# Reshaping a nanobody interface against Rpo11

The starting design was a 120-residue nanobody (VHH) directed at Rpo11, a DNA-directed RNA polymerase subunit from a Euryarchaeota archaeon.

Target sequence: MAIKVLLNDGPELRIRITGESHTALQMFRSRLNENKDVEYANYFVGHPELDEPEFYVRCKKGKDPAKILKGLCKNIASEFDGLTLP

Starting nanobody: EVQLAESGGGLVEPGGSLRLSCAASGRTISKMTMGWGRQAPGKQRELVATIFPDGSTNYVDSVKGRFTISRDNAKNTVYLQMNSLKPEDTAVYYCNARDFNRDYGFSESWGQGTQVTVSS

Predicted complex (target, then binder):
């Protein structure tokens, strides 16, 4: 996963993401929209040959979307650490 | 809602140049991802160039080094400089705008298109 920040302006974060599946992006979107500090999150995949996915998060005033996204990534990793795989 | 109006298309000989313009109205484009797509006869429309809010750009391989996308946020306008044109560049060229609108939705808008014909 590689991330490039396109816009980081108060409660708004817009990033370009490479190396993640459509399923992973849908999971991030769903989890972020369940967060009560997040007003809206979504992504757009675009055209395969030209674009890489863009991800957008808008939070309530005074909340930091980058911090919230980092927290979600840590939570997801912790959930996988709770699994015992053969 | 953003409205997009393309201009600058025409007939040009192989090796020639054209500059397309896309005047946007209704919304400010400074936070939008802007692009140019094209549709050749019998083909699906494809994006060929994209400019992101941070000013970075992407191009498909077939136009790299020949096409340059740029934007002027003060004029609310996007440009496509097309150099070293080839017959395979013949298409209707469309301006594209993508944003996450204020009402919690993804939006994508296309203009009406401008014809570019490259022919000897």
């Amino acid at each position: 996963m590689a991330i490039k920040v396109l816009l980081n302006d108060g409660p708004e974060l817009r990033i370009r993401i490479t190396g993640e599946s459509h399923t992973a992006l849908q999971m991030f979107r769903s989890r972020l929209n369940e967060n009560k500090d997040v007003e809206y999150a979504n992504y757009f995949v675009g055209h395969p040959e030209l674009d890489e996915p863009e991800f957008y998060v808008r939070c309530k005033k005074g909340k930091d979307p980058a911090k919230i996204l980092k927290g979600l990534c840590k939570n997801i990793a912790s959930e996988f650490d709770g699994l015992t795989l053969p | 809602e953003v409205q997009l109006a393309e201009s600058g298309g025409g007939l040009v000989e192989p090796g020639g140049s054209l500059r397309l313009s896309c005047a946007a109205s209704g919304r400010t484009i400074s936070k939008m991802t802007m692009g140019w797509g094209r549709q050749a006869p019998g083909k699906q429309r494809e994006l060929v160039a994209t400019i992101f809010p941070d000013g970075s750009t992407n191009y498909v391989d077939s136009v790299k080094g020949r096409f340059t996308i740029s934007r002027d946020n003060a004029k609310n306008t996007v440009y496509l400089q097309m150099n070293s044109l080839k017959p395979e560049d013949t298409a209707v060229y469309y301006c594209n705008a993508r944003d996450f609108n204020r009402d919690y939705g993804f939006s994508e808008s296309w203009g009406q298109g401008t014809q570019v014909t490259v022919s000897s």

The nanobody lay across the target's strands and an adjoining acidic loop. CDR1 met target L7, D9, E12, R14 and E54, while CDR2 covered target K4, L6, R16 and L50. CDR3 reached target R14, F44, D51 and Y56, and the framework leaned on target H47 and L50.

Numbering runs sequentially along each chain, without an antibody scheme, and all mutations were in the binder. Every structure and binding effect described here was computed, not measured. Each mutant was built on, and compared with, the best design so far, called the incumbent.

## T33S, F100Y and D103R

Binder T33 hydrogen-bonded to target R14 and E54, binder F100 packed against target R14, N42, Y43 and Y56, and binder D103 had no stable partner. Introducing these mutations was predicted to lower binding. The mutant could not be placed with confidence, leaving the responsible change unidentified.

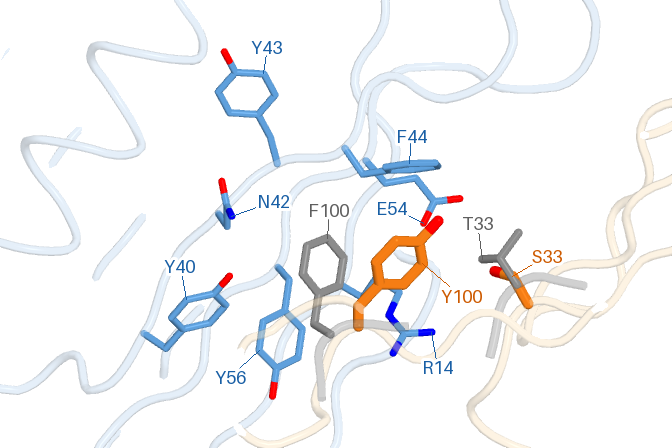
F100Y and T33S near target R14, E54 and Y56, with old side chains gray, new ones orange and target residues blue. Dashes in these pictures mark polar contacts in a single prediction; the discussion ignores those that don't recur across predictions.

## F52V, F100V and Y104L

Binder F52 rested on target L6, R16 and E54, F100 supplied the aromatic contact in CDR3, and Y104 made no lasting contact. Predicted binding deteriorated, and no reliable pose emerged. Valine is much smaller than phenylalanine, so both aromatic sites may have been underfilled.

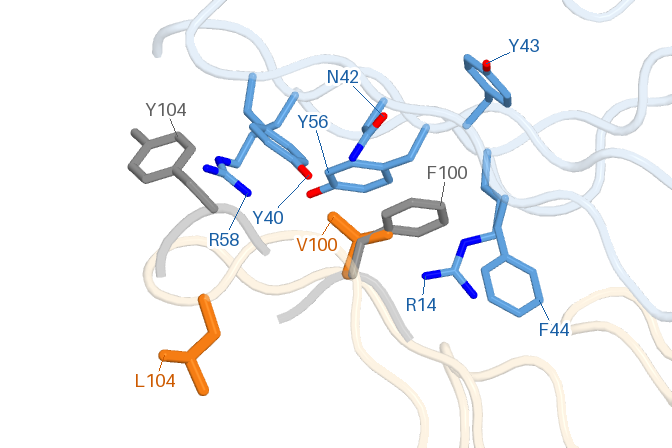
F100V and Y104L with target R14, Y40, F44 and Y56.

## S56Y and N58S

Binder S56 hydrogen-bonded to target K4, while binder N58 touched target L50 and bonded to its backbone. The pair seemed to hurt modelled binding, and the pose became uncertain. Serine may have fallen short of that backbone, or tyrosine may have crowded its neighbours.

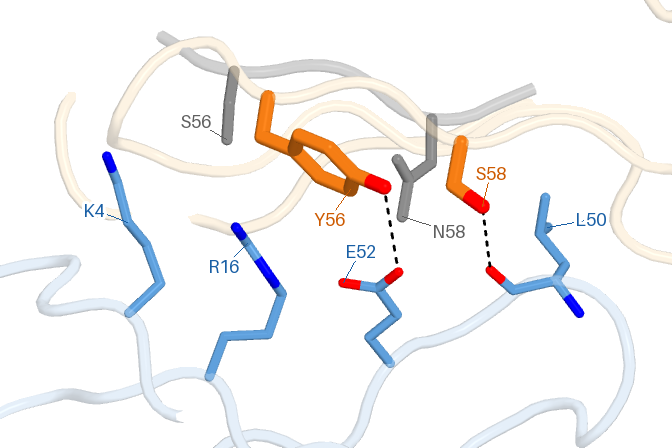
N58S and S56Y beside target K4, R16, L50 and E52.

## P53V, Y104V and E108M

Binder P53 packed on target L6, Y104 had no regular partner, and E108 grazed target F44 and H47. These mutations were expected to weaken binding. No dependable complex was obtained. Proline restricts the backbone, so its removal might have loosened CDR2.

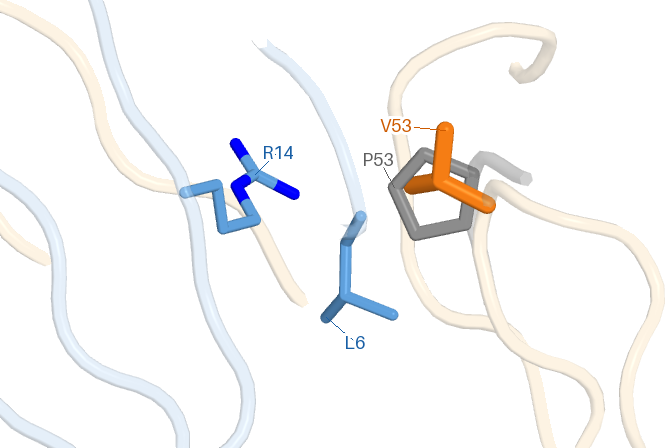
P53V next to target L6 and R14.

## K31G and R98N

Binder K31 formed salt bridges with target D9 and E12 and also contacted L7 and R14. Binder R98 paired with target D51 and contacted R14 and F44. Computed binding declined, with no convincing pose. Losing long, positive side chains opposite acidic residues was a plausible cause.

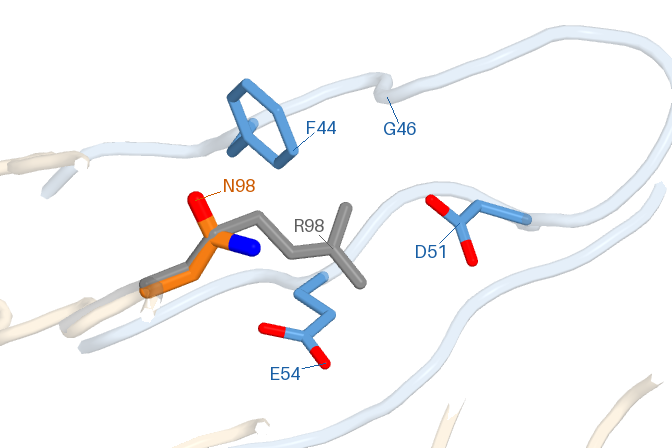
R98N near target F44, D51 and E54, with the mutant laid onto the earlier design's pose.

## T50W, D54Y and D99Q

Binder T50 touched target L50 and hydrogen-bonded to D51. Binder D54 and D99 formed salt bridges with target K4 and R14, respectively. The combination appeared to harm predicted binding, and its placement was unresolved. It removed negative charges while adding bulky rings, and either could have disturbed the fit.

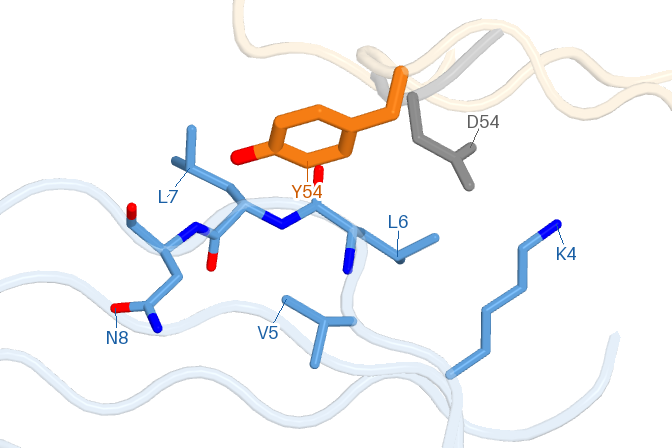
D54Y near target K4, L6 and L7, with the mutant superimposed on the earlier design's pose.

## F52Y, R102G and Y104H

Binder F52 lay against target L6, R16 and E54, R102 brushed target R58, and Y104 lacked a steady contact. Introducing these mutations was predicted to leave binding intact, so the starting design remained the incumbent.

Y52 kept the ring's packing and added a hydrogen bond to target D51, while G102 and H104 found no partners. Binder S56 switched from target K4 to R16, and binder D99 lost its salt bridge. Gains and losses may have cancelled.

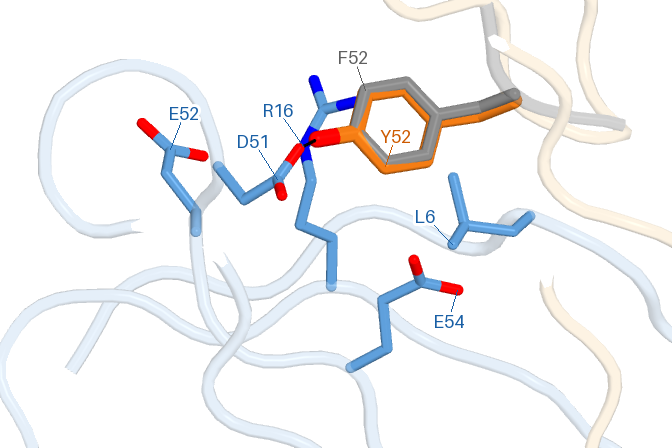
F52Y among target L6, R16, D51 and E54.

## T33S, F52Y and F106K

Binder T33 bonded to target R14 and E54, F52 covered target L6, R16 and E54, and F106 packed on target F44. Predicted binding improved, and this mutant became the incumbent.

S33 kept the hydrogen bonds and Y52 the packing. K106 still touched target F44 and added hydrogen bonds involving target Y40 and the Y43 backbone, despite lying near positively charged target R29. Those bonds may have helped, although no mutation was tested alone.

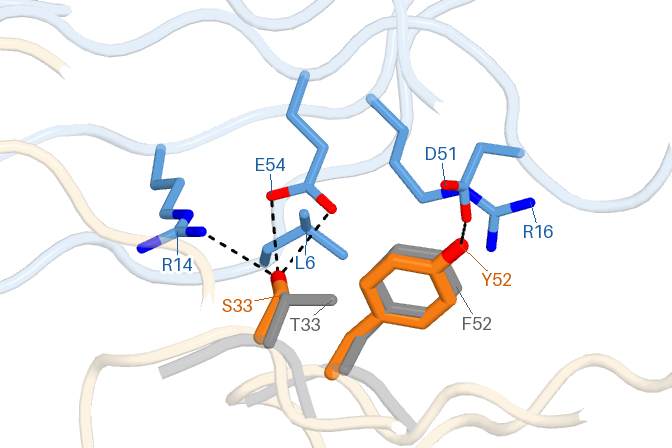
F52Y and T33S with target L6, R14, R16 and E54.

## Y52R and G105F

Binder Y52 packed on target L6, R16 and E54, while G105 only skimmed target Y40. These mutations seemed to hurt predicted binding severely, and no trustworthy pose remained. Arginine would replace a flat ring with positive charge beside target R16, and phenylalanine might not fit where glycine had.

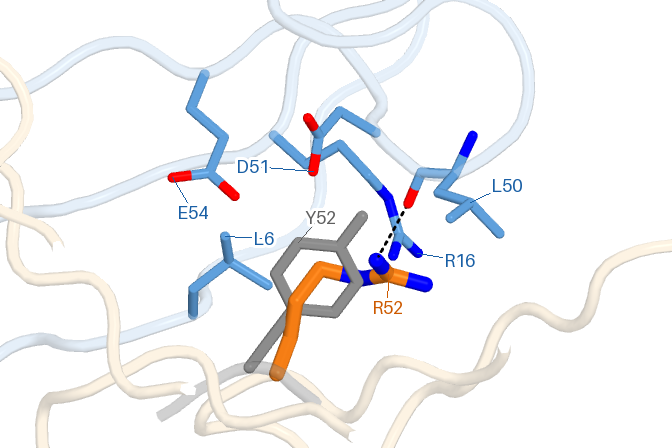
Y52R near target L6, R16, D51 and E54.

## T50H and G105L

In the incumbent, binder T50 lightly touched target L50 and D51, and G105 lay at the edge of target Y40. The mutations were predicted to reduce binding, and the docking was uncertain. Both enlarged small residues, suggesting limited room or a need for glycine's flexibility.

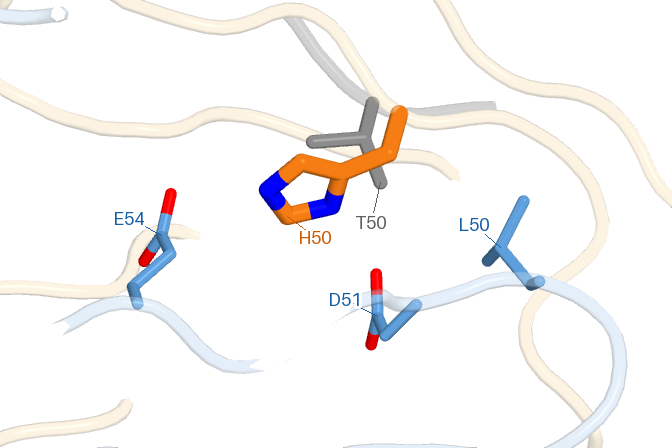
T50H beside target L50, D51 and E54.

## P53W, R102Y and K106F

Binder P53 sat on target L6, R102 formed a salt bridge with target E39 and packed on target R58, and K106 engaged target Y40, Y43 and F44. Modelled binding deteriorated sharply. Without a credible pose, crowding by tryptophan could not be separated from the loss of polar CDR3 contacts.

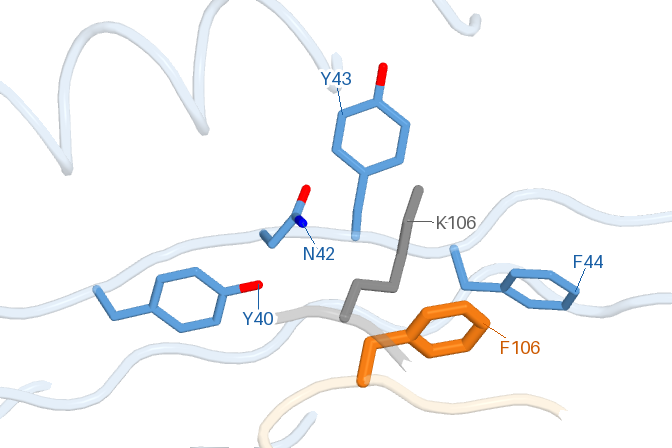
K106F with target Y40, N42, Y43 and F44.

## P53S, R102H and K106F

The same binder positions changed again: P53 on target L6, R102 by target E39 and R58, and K106 by target F44. This set appeared to impair predicted binding and gave no settled pose. Since serine is small, bulk at position 53 could not explain both results.

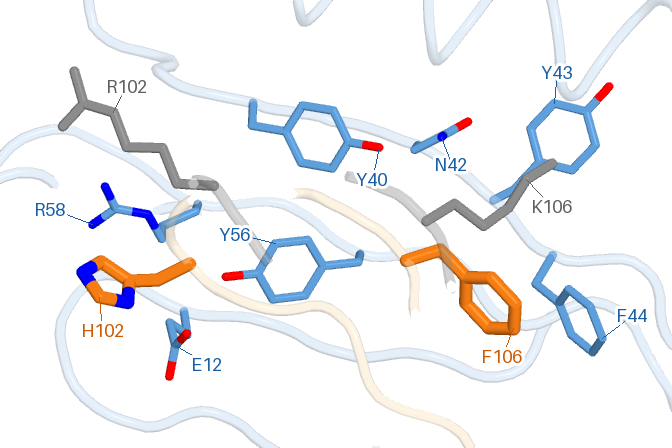
K106F and R102H near target Y40, F44, Y56 and R58.

## R102W and K106M

Binder R102 paired with target E39, and K106 hydrogen-bonded to target Y40 and Y43. Replacing both was expected to leave binding about the same, and the incumbent stayed.

W102 packed on target R58 and M106 on target F44, without the former polar bonds. Neither positive charge therefore seemed essential. This cast suspicion on the loss of P53 in the preceding mutants, although their CDR3 substitutions also differed.

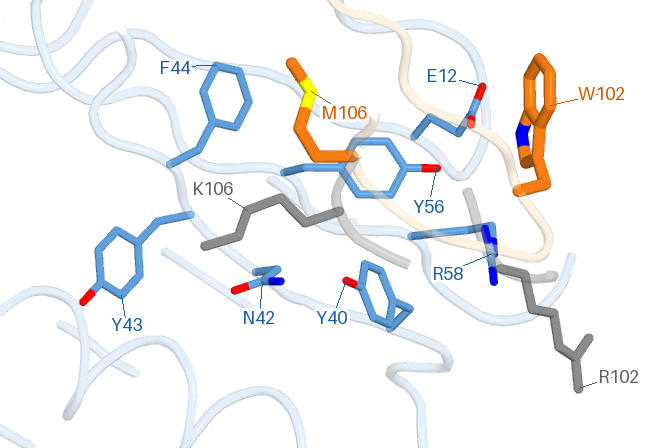
K106M and R102W alongside target Y40, F44, Y56 and R58.

## K31E, D54F and R98V

Binder K31 paired with target D9 and E12, binder D54 with target K4, and binder R98 with target D51. Computed binding worsened, and the mutant had no well-defined placement. Charge complementarity probably suffered, since these salt bridges were removed and glutamate was put opposite an acidic patch.

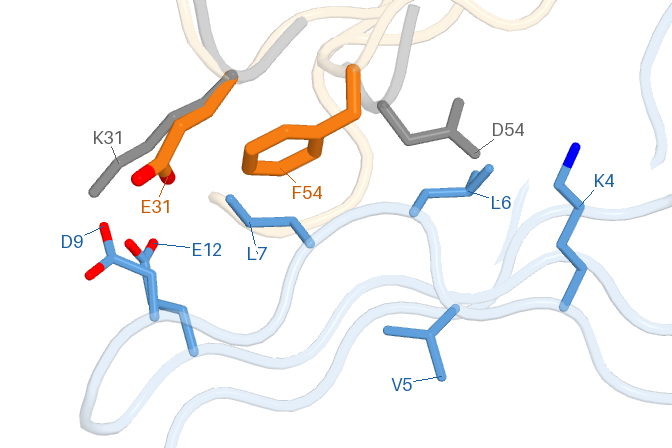
D54F and K31E near target K4, L6, D9 and E12, with the mutant overlaid on the earlier design's pose.

## N58R, F100Y and N101S

Binder N58 bonded to the backbone of target L50, F100 lay among target R14, Y40, N42, Y43, F44 and Y56, and N101 grazed target Y40 and R58. These mutations seemed to help predicted binding greatly, and the mutant became the incumbent.

Binder R58 kept the backbone bond and reached target E52 to form a salt bridge, despite nearby target R16. Y100 packed on target R14, F44 and E54, while S101 touched target Y56 and bonded through its backbone to target R58. The new ion pair and rearranged CDR3 contacts may both have contributed.

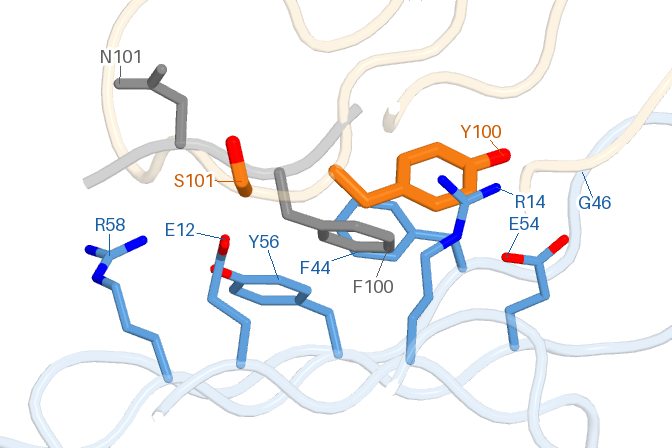
F100Y and N101S among target R14, F44, E54, Y56 and R58.

## S101G and D103E

Binder S101 contacted target Y56 and R58, and binder D103 packed on target Y40. Introducing the pair was predicted to raise binding, and it was carried into the incumbent.

G101 gave up the packing but retained the backbone bond to target R58. E103 stayed on target Y40 and gained a salt bridge with target R58. Glutamate's extra methylene probably supplied the reach, perhaps aided by glycine's backbone freedom.

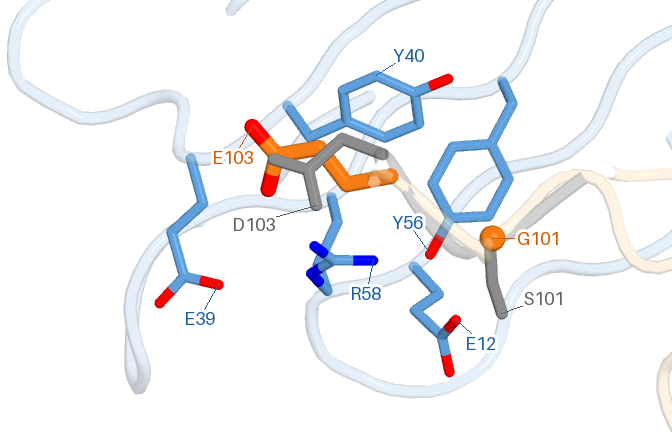
S101G and D103E with target Y40, Y56 and R58.

## S33T, R58N and Y100F

Binder S33 bonded to target R14, binder R58 paired with target E52, and binder Y100 packed on target R14, F44 and E54. With their starting identities restored, predicted binding deteriorated markedly.

T33 bonded to target E54 instead, N58 lacked the salt bridge, and F100 shifted from target R14 toward N42, Y43 and Y56. Binder K31 also lost target E12. The reverted residues apparently mattered as a group, though their individual shares were unknown.

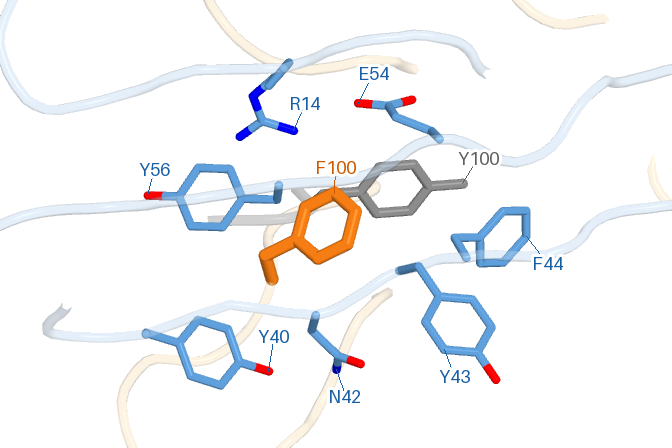
Y100F among target R14, N42, Y43, F44 and Y56.

## G101S and R102S

Binder G101 made a backbone hydrogen bond to target R58, while R102 scarcely reached target Y40. The pair seemed to hurt modelled binding substantially.

S101 kept that bond and added packing on target Y56, S102 remained peripheral, and binder S33 switched from target R14 to E54. These contacts did not readily explain so large a loss.

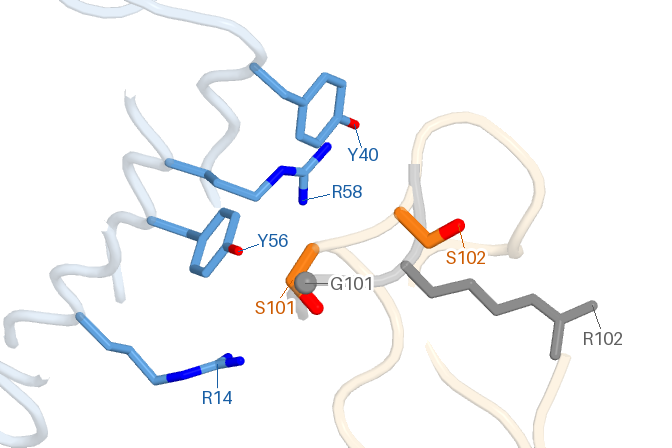
G101S and R102S near target R14, Y40, Y56 and R58.

## R102S and E103R

Binder R102 brushed target Y40, and E103 packed on it while pairing with target R58. These mutations were predicted to leave binding comparable, and the incumbent was retained.

S102 had no lasting contact. R103 stayed on target Y40 and hydrogen-bonded to the target E39 backbone, perhaps offsetting the lost salt bridge. Tolerance of R102S here pointed toward G101S as the earlier liability, unless R103 was compensating.

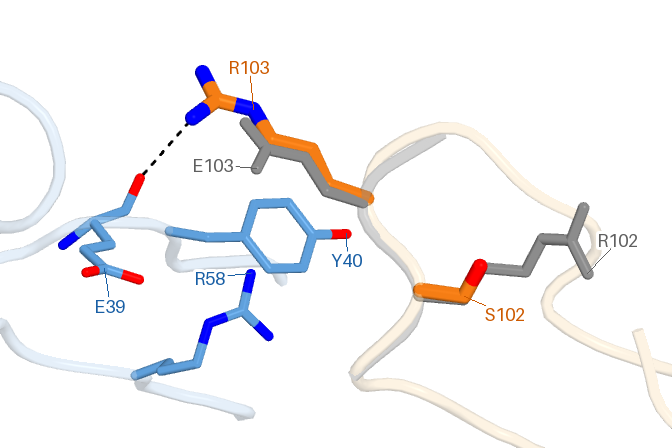
E103R and R102S beside target E39, Y40 and R58.

## The accumulated mutations

The best design carried T33S, F52Y, N58R, F100Y, N101G, D103E and F106K. It had a confidently modelled interface and far better predicted binding than the start.

Final nanobody: EVQLAESGGGLVEPGGSLRLSCAASGRTISKMSMGWGRQAPGKQRELVATIYPDGSTRYVDSVKGRFTISRDNAKNTVYLQMNSLKPEDTAVYYCNARDYGREYGKSESWGQGTQVTVSS

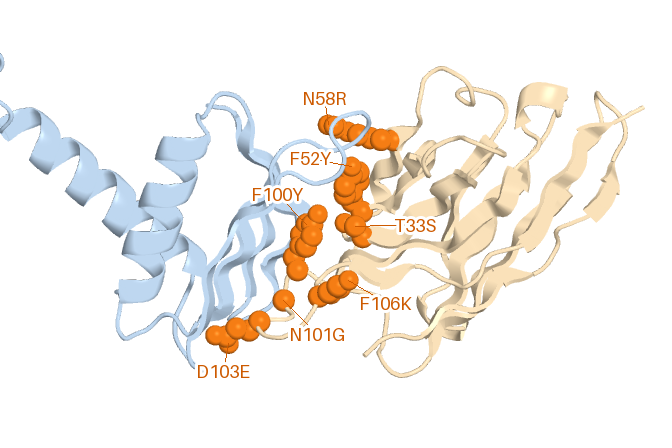
The whole final complex, with the target pale blue, the binder pale orange and side chains that differ from the start as orange spheres.

## What the target asks of a binder

The predictions favored complementary charges: binder K31 opposite target D9 and E12, binder D54 opposite target K4, binder R98 opposite target D51, and binder R58 reaching target E52. They also favored aromatic rings at binder 52, over target L6, and at binder 100, against target R14, F44 and E54, with tyrosine at both in the best design. Binder P53 packed on target L6 and R14, S33 bonded to target R14, and framework residues covered target H47 and L50.

In CDR3, the models favored glycine at 101 and a long side chain at 103 that could lie on target Y40 and reach a polar partner. Positions 102 and 106 appeared more permissive, and K106 was not among the final contacts.

The predictions argued against removing the charges at binder 31, 54 and 98, replacing P53, giving up the rings at 52 and 100, or enlarging T50 and G105. Because mutations always came in groups, these preferences remain inferences.